Researcher: Which surface does the binder cover? The target is a DUF2017 domain-containing protein from Microbacteriaceae, and the binder is a 90-residue minibinder.

Target sequence: MPFRLEGGRYVAAFAQQEVEVLRELIDQMTAMLNPLAPASPDELGMNGSHAASDDPALRRLFPDAYRDDPDASSEYRRLTEQTLALRKVTNASLLRATLGDGLAELDAPQAEAWLTVLTDLRLIIAVRLGIETADDVGHDDEVMQDIYQWLGFVQGSLLDAMEG

Starting binder: MSSSKLTPEEKEIYRQLKYMTRRFAASSSVSPDEKQDFALALRQFYYVFPLDDDEGEISLPFLDELSPEELVEAAQRVLARPDLRPYLDR

Folding the sequences together gives this model.
Amino acid sequence: MPFRLEGGRYVAAFAQQEVEVLRELIDQMTAMLNPLAPASPDELGMNGSHAASDDPALRRLFPDAYRDDPDASSEYRRLTEQTLALRKVTNASLLRATLGDGLAELDAPQAEAWLTVLTDLRLIIAVRLGIETADDVGHDDEVMQDIYQWLGFVQGSLLDAMEG
Amino acid sequence: MSSSKLTPEEKEIYRQLKYMTRRFAASSSVSPDEKQDFALALRQFYYVFPLDDDEGEISLPFLDELSPEELVEAAQRVLARPDLRPYLDR
């Protein structure tokens, strides 16, 4: 199993190829999230639509806490998206740093940051594959399917060690 | 719930929230960043599991203003919902 509890730390070893995949996914997620920083007048409550993004993956990453209150939902979602985007980029950077050259040794806060990033990566990939329910097979992209399953395995092993 | 089957992501969101709730219930101090991650986990869980119990929704709009102890209480209420019983067998 990639993650196990050793000496009060959550430890996993990743092969060079796995390190490169995680780094690439992190870089793609960071690039996707960075434009959500506050700079656009359309994102700051101008007369734009309630949709701050037309990327379906971004909509999955930012829950709408005010779905049934359109006015509060629109303003709250915009402010929350900016704050959460910064937090997600920060956690992604932490994963990249603690991944290092492939020996991850995490304390509990670091493990929790890894869980949030792995969830976000899997949500992005699930959208790209068209996976919406447990029975969905998704698009026939073997590399992306393998990455999706592998991320699930990594995250499951971390949760198993943390519950443990 | 619309389905008795969870997607892999839904299962992991549930497991993550359960873990964090237990950890924060046992913690004597929680950093602002940790609290923010906990609030995010609770929002993601509630978005994925659109629970119909109206009484539980009052705390969600103001999660960022809750103390860590109040977040733990809110998360415990959500995790105790009867419509989650099929998932608790895992």

Modeller: A mostly helical face. The binder's first helix runs past target Glu112, Arg122 and Leu159, and its second reaches target Arg87 and the loop around Pro63. Every structure and outcome here comes from prediction rather than experiment.

Researcher: In the first round, is predicted binding enhanced by p.Tyr19Thr, p.Phe24Val and p.Asp37Asn?

Modeller: No, greatly diminished. Binder Tyr19 originally rests against target Glu112 and Met162, Phe24 grazes Glu112, and Asp37 forms a salt bridge with target Arg87. The variant cannot be placed reliably, and no single mutation can be blamed.

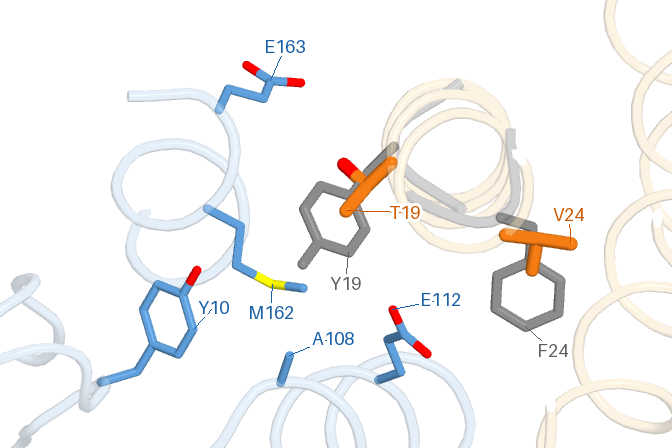
p.Tyr19Thr and p.Phe24Val, overlaid on the earlier pose near target Glu112 and Met162, with old side chains gray, new ones orange and target residues blue. Each close-up shows one of several predicted models, with close polar atoms joined by dashes; some don't hold up in repeat predictions, and the text doesn't count them.

Researcher: Do p.Glu9Arg and p.Tyr19Leu improve modelled recognition?

Modeller: No, it worsens sharply, leaving no dependable pose. Binder Glu9 lies against target Arg122 and hydrogen-bonds to Tyr148. Arginine there might repel Arg122, but the binder's Tyr19 ring is lost too.

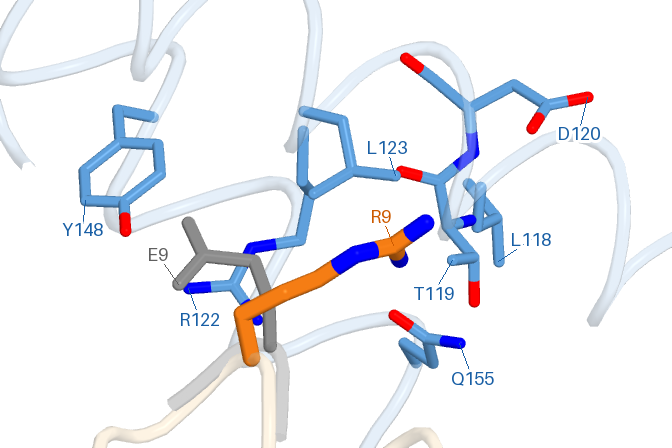
p.Glu9Arg, overlaid on the earlier pose near target Arg122, Leu123 and Tyr148.

Researcher: Is the binder predicted to bind better with p.Val48Asn?

Modeller: Yes, better, making this the current lead. Binder Val48 has no consistent partner, whereas asparagine brushes target Arg60 and Pro63. A polar amide may suit the arginine's surroundings, though such light contact explains little.

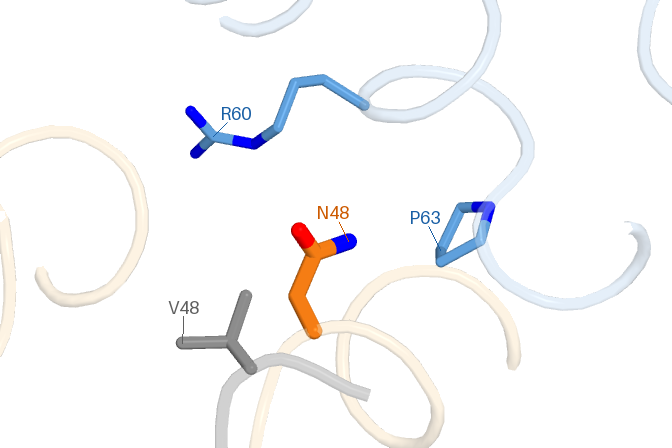
p.Val48Asn beside target Arg60 and Pro63.

Researcher: Might p.Tyr47Leu be expected to bind more poorly?

Modeller: Yes, poorer binding is expected. Binder Tyr47 touches target Pro63, Asp64 and Arg67, hydrogen-bonding to Asp64. Leucine keeps only Pro63, suggesting that this loop favors tyrosine's reach and polar tip.

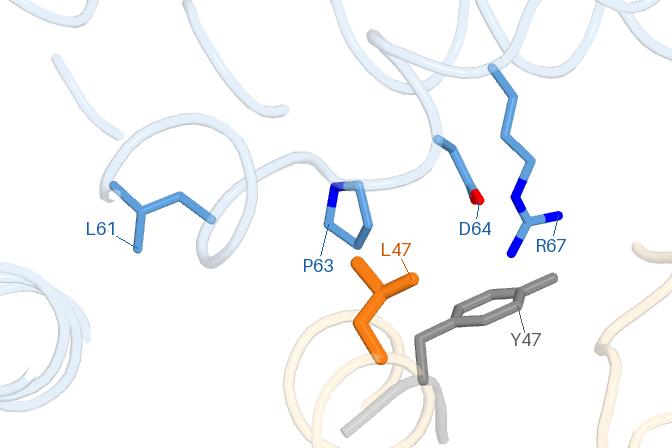
p.Tyr47Leu beside target Pro63, Asp64 and Arg67.

Researcher: Is predicted binding preserved, improved or reduced following p.Arg15Ile, p.Asp33Gln and p.Leu40Gln?

Modeller: Greatly reduced, with no trustworthy pose. The binder gives up Arg15's salt bridges to target Asp160 and Glu163, and Asp33's to target Arg87. Its Leu40, nestled among target Leu84, Arg87, Lys88 and Thr116, also turns polar. Any of these could matter.

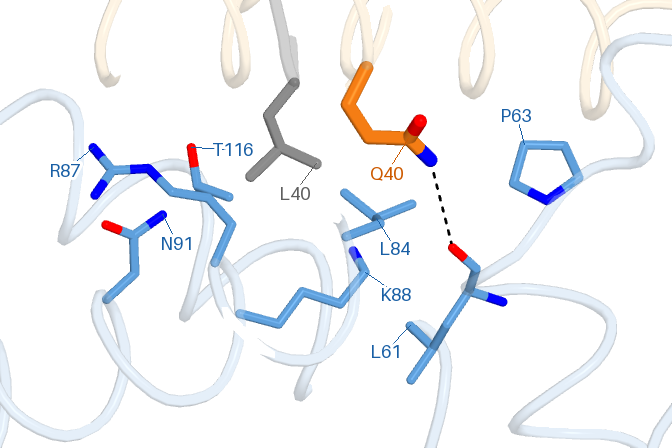
p.Leu40Gln among target Leu84, Arg87, Lys88 and Thr116.

Researcher: True or false: with p.Pro61Asp, predicted binding falls below the current lead's.

Modeller: True, it is predicted to bind less well. Binder Pro61 leans on target Tyr76, while aspartate finds no lasting partner. The binder shifts and loses contacts with target Thr133, Leu123 and Leu84, so the ring against tyrosine may help hold it in place.

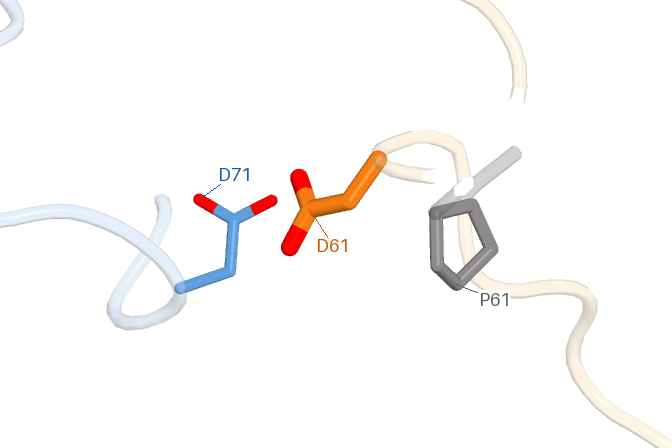
p.Pro61Asp, with the old binder overlaid on the new pose and target Asp71 shown.

Researcher: Is modelled binding enhanced by p.Glu34Arg and p.Asp37Lys?

Modeller: No, heavily diminished, and the placement becomes uncertain. Binder Glu34 touches target Pro109, while Asp37 pairs with target Arg87 and hydrogen-bonds to Asn91. Lysine would put like charges together at Arg87, a plausible but unisolated cause.

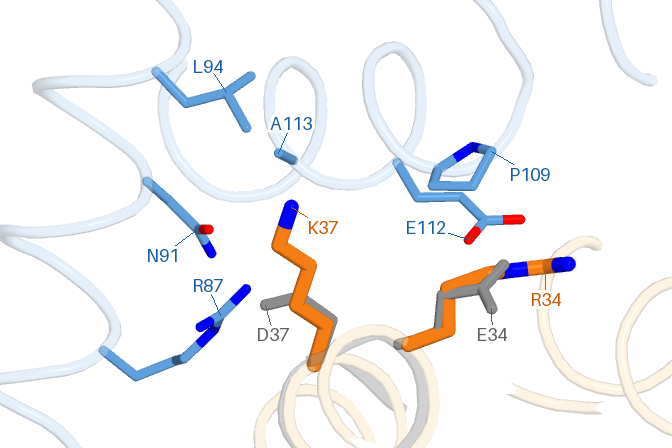
p.Asp37Lys and p.Glu34Arg, overlaid on the earlier pose near target Arg87, Asn91 and Pro109.

Researcher: Does p.Glu12Val improve predicted recognition?

Modeller: Yes, greatly, and it becomes the current lead. Valine touches target Gln155 and Leu159 just as glutamate does, so a shorter side chain may simply fit better. Elsewhere, binder Tyr47 trades contact with target Asp64 for a backbone hydrogen bond to Arg67. The contacts hardly explain so large a gain.

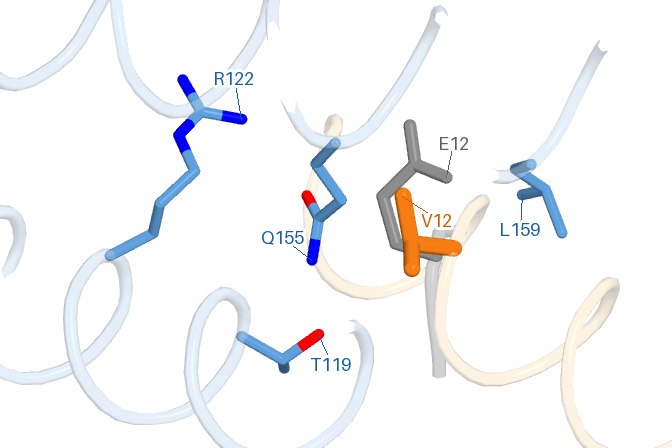
p.Glu12Val beside target Gln155 and Leu159.

Researcher: Is binding predicted to be better with p.Arg15Tyr, p.Asp33Glu and p.Pro61Val?

Modeller: No, far worse, and no convincing complex emerges. In the current lead, binder Arg15 pairs with target Asp160, Asp33 with target Arg87, and Pro61 sits against target Ala65, Tyr66 and Tyr76. All three sites change together, so their effects cannot be separated.

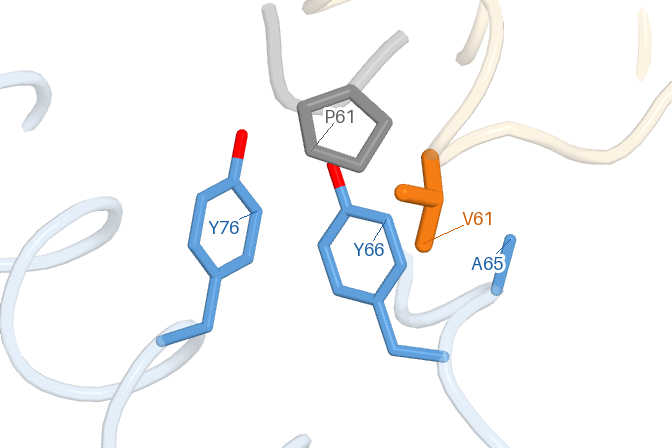
p.Pro61Val near target Ala65, Tyr66 and Tyr76.

Researcher: Might p.Thr7Ile, p.Arg15Phe and p.Asn48Asp be expected to weaken binding?

Modeller: Yes, much poorer binding is expected. Binder Ile7 retains target Thr133 and Ala134, and Asp48 turns a hydrogen bond with target Arg60 into a salt bridge. Phe15 still touches target Leu159 but cannot pair with Asp160, and binder Gln16 and Tyr19 lose contacts with target Glu112. Losing Arg15's charge is a reasonable suspect.

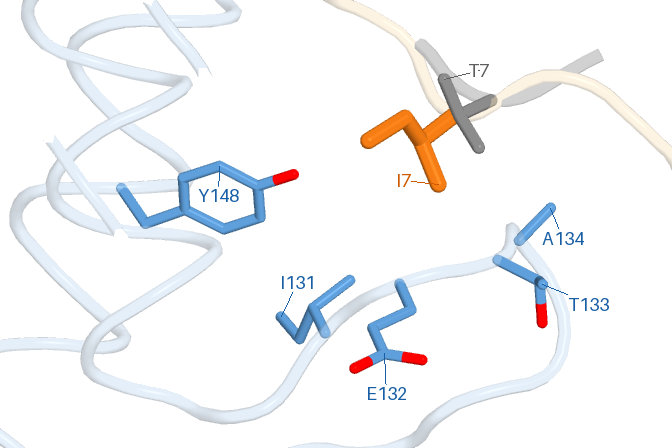
p.Thr7Ile beside target Thr133 and Ala134.

Researcher: Is modelled binding preserved, improved or reduced following p.Val12Ala and p.Gly56Ala?

Modeller: Improved, and both enter the current lead. Binder Ala12 only skims target Thr119, Arg122, Gln155 and Leu159, where valine sits more firmly against the last two. Binder position 56, in a loop, has no persistent target contact either way. Less bulk at 12 or a stiffer loop could be responsible.

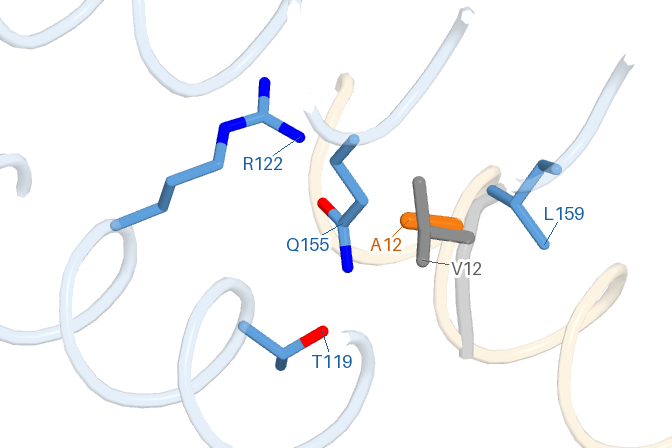
p.Val12Ala near target Thr119, Arg122, Gln155 and Leu159.

Researcher: True or false: with p.Tyr19Trp, p.Arg23Met and p.Leu40Asn, modelled binding no longer matches the current lead's.

Modeller: True, it falls far short. Binder Trp19 keeps tyrosine's partners and adds a hydrogen bond to target Met162's backbone. But Met23 loses arginine's salt bridge to target Glu112, and Asn40 touches target Leu84 instead of Thr116. Those losses may outweigh the added bond.

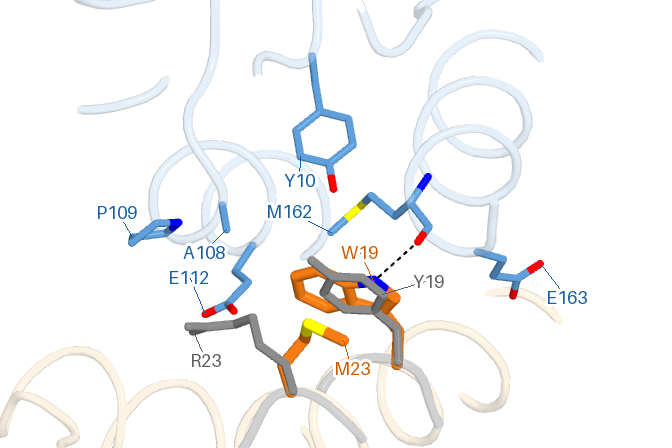
p.Tyr19Trp and p.Arg23Met near target Ala108, Glu112 and Met162.

Researcher: Is predicted binding enhanced by p.Glu9Leu, p.Ala12Asp and p.Asp37Asn?

Modeller: Yes, enhanced, and all three join the current lead. Binder Leu9 stays against target Arg122 and Leu123 but loses glutamate's bonds to Arg122 and Tyr148. Asp12, still a short side chain, takes over the Arg122 salt bridge. Asn37 gives up its charge yet hydrogen-bonds to target Arg87 and Asn91. Binder Gln16 also switches its hydrogen bonds to target Thr119 and Gln155. The credit belongs to the set.

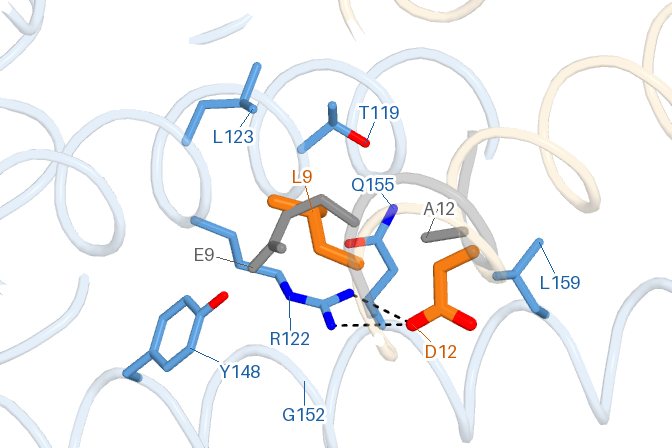
p.Glu9Leu and p.Ala12Asp near target Arg122, Leu123, Tyr148 and Leu159.

Researcher: Do p.Pro8Val and p.Asp33Glu improve modelled recognition?

Modeller: No, it is essentially unaffected, so neither is kept. Binder position 8 grazes target Arg122 either way. Glu33 trades aspartate's salt bridge with target Arg87 for a faint touch, suggesting that this bridge is dispensable here.

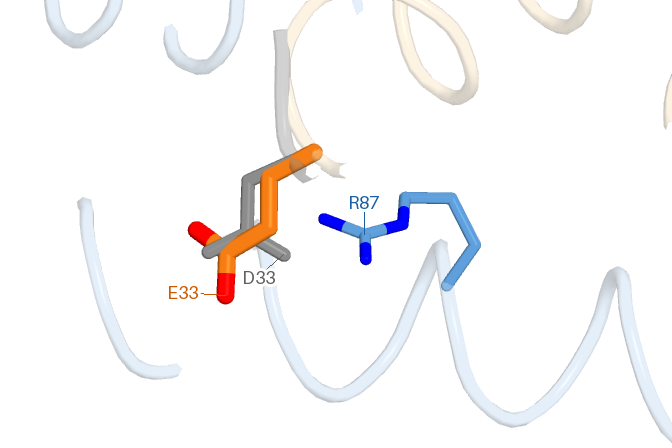
p.Asp33Glu beside target Arg87.

Researcher: Is the binder predicted to bind better with p.Arg15Phe and p.Met20His?

Modeller: No, far worse, without a credible pose. Binder Arg15's bridges to target Asp160 and Glu163 are forfeited, and Met20, which lies against target Glu112, is replaced too. Every variant lacking Arg15 fares badly, though each carries other mutations.

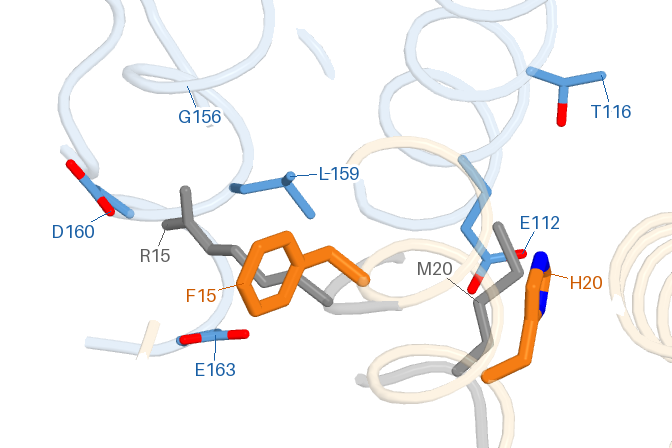
p.Arg15Phe and p.Met20His near target Glu112, Leu159, Asp160 and Glu163.

Researcher: Might p.Met20Phe be expected to bind more poorly?

Modeller: No, predicted binding is similar, and the current lead stands. Phenylalanine rests on target Glu112 as methionine does. Binder Tyr19 gains a hydrogen bond to Glu112 while a few other contacts lapse. Either hydrophobic side chain seems to serve.

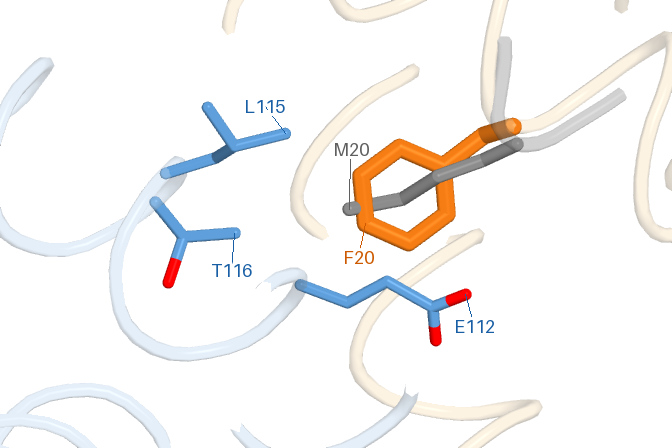
p.Met20Phe near target Glu112, Leu115 and Thr116.

Researcher: Is predicted binding preserved, improved or reduced following p.Gln16Val and p.Gln36Ala?

Modeller: Preserved, and neither is adopted. Binder Val16 loses the hydrogen bonds to target Thr119 and Gln155, but keeps Leu115 and reaches Leu159. Ala36 still touches target Arg87 without glutamine's hydrogen bond. Nonpolar contact may compensate, or those bonds may add little.

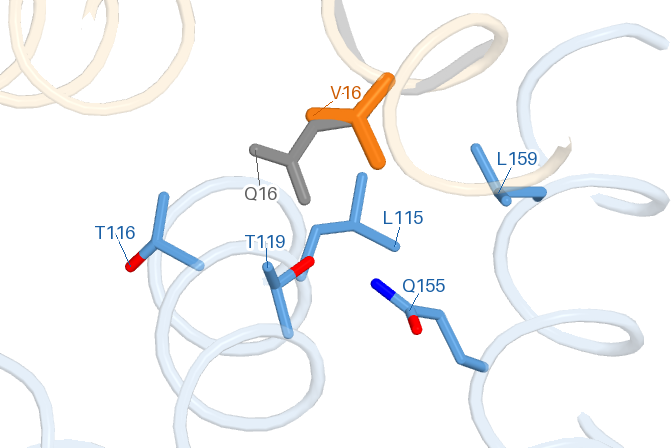
p.Gln16Val among target Leu115, Thr119, Gln155 and Leu159.

Researcher: Which design comes out best?

Modeller: The one carrying p.Glu9Leu, p.Glu12Asp, p.Asp37Asn, p.Val48Asn and p.Gly56Ala relative to the start. It is predicted to bind far better than the starting binder, with a confidently modelled interface.

Final binder: MSSSKLTPLEKDIYRQLKYMTRRFAASSSVSPDEKQNFALALRQFYYNFPLDDDEAEISLPFLDELSPEELVEAAQRVLARPDLRPYLDR

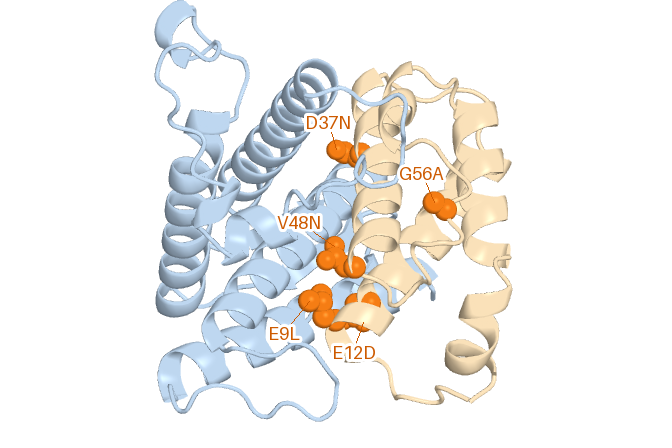
The whole final complex, with the target pale blue, the binder pale orange and side chains that differ from the start as orange spheres.

Researcher: What does this target want from a binder?

Modeller: Along the binder's first helix, the predictions favor a side chain shorter than glutamate at 12, with aspartate pairing with target Arg122 when leucine occupies 9. They favor arginines at 15 and 23, facing target Asp160 and Glu163, and Glu112, respectively, with Tyr19 against target Met162.

On the second helix, they favor asparagine or aspartate at 37 beside target Arg87, leucine at 40 against Thr116, tyrosine at 47 on the Pro63 loop, and asparagine at 48 near Arg60. Binder Pro61 suits target Tyr76, while binder positions 8, 16, 20, 33 and 36 tolerate some variation.

Single mutations argue against leucine at 47 and aspartate at 61. Combined mutations argue, less directly, against removing either arginine, making position 40 polar, or placing positive charge at 9 or 37, opposite the target's own arginines.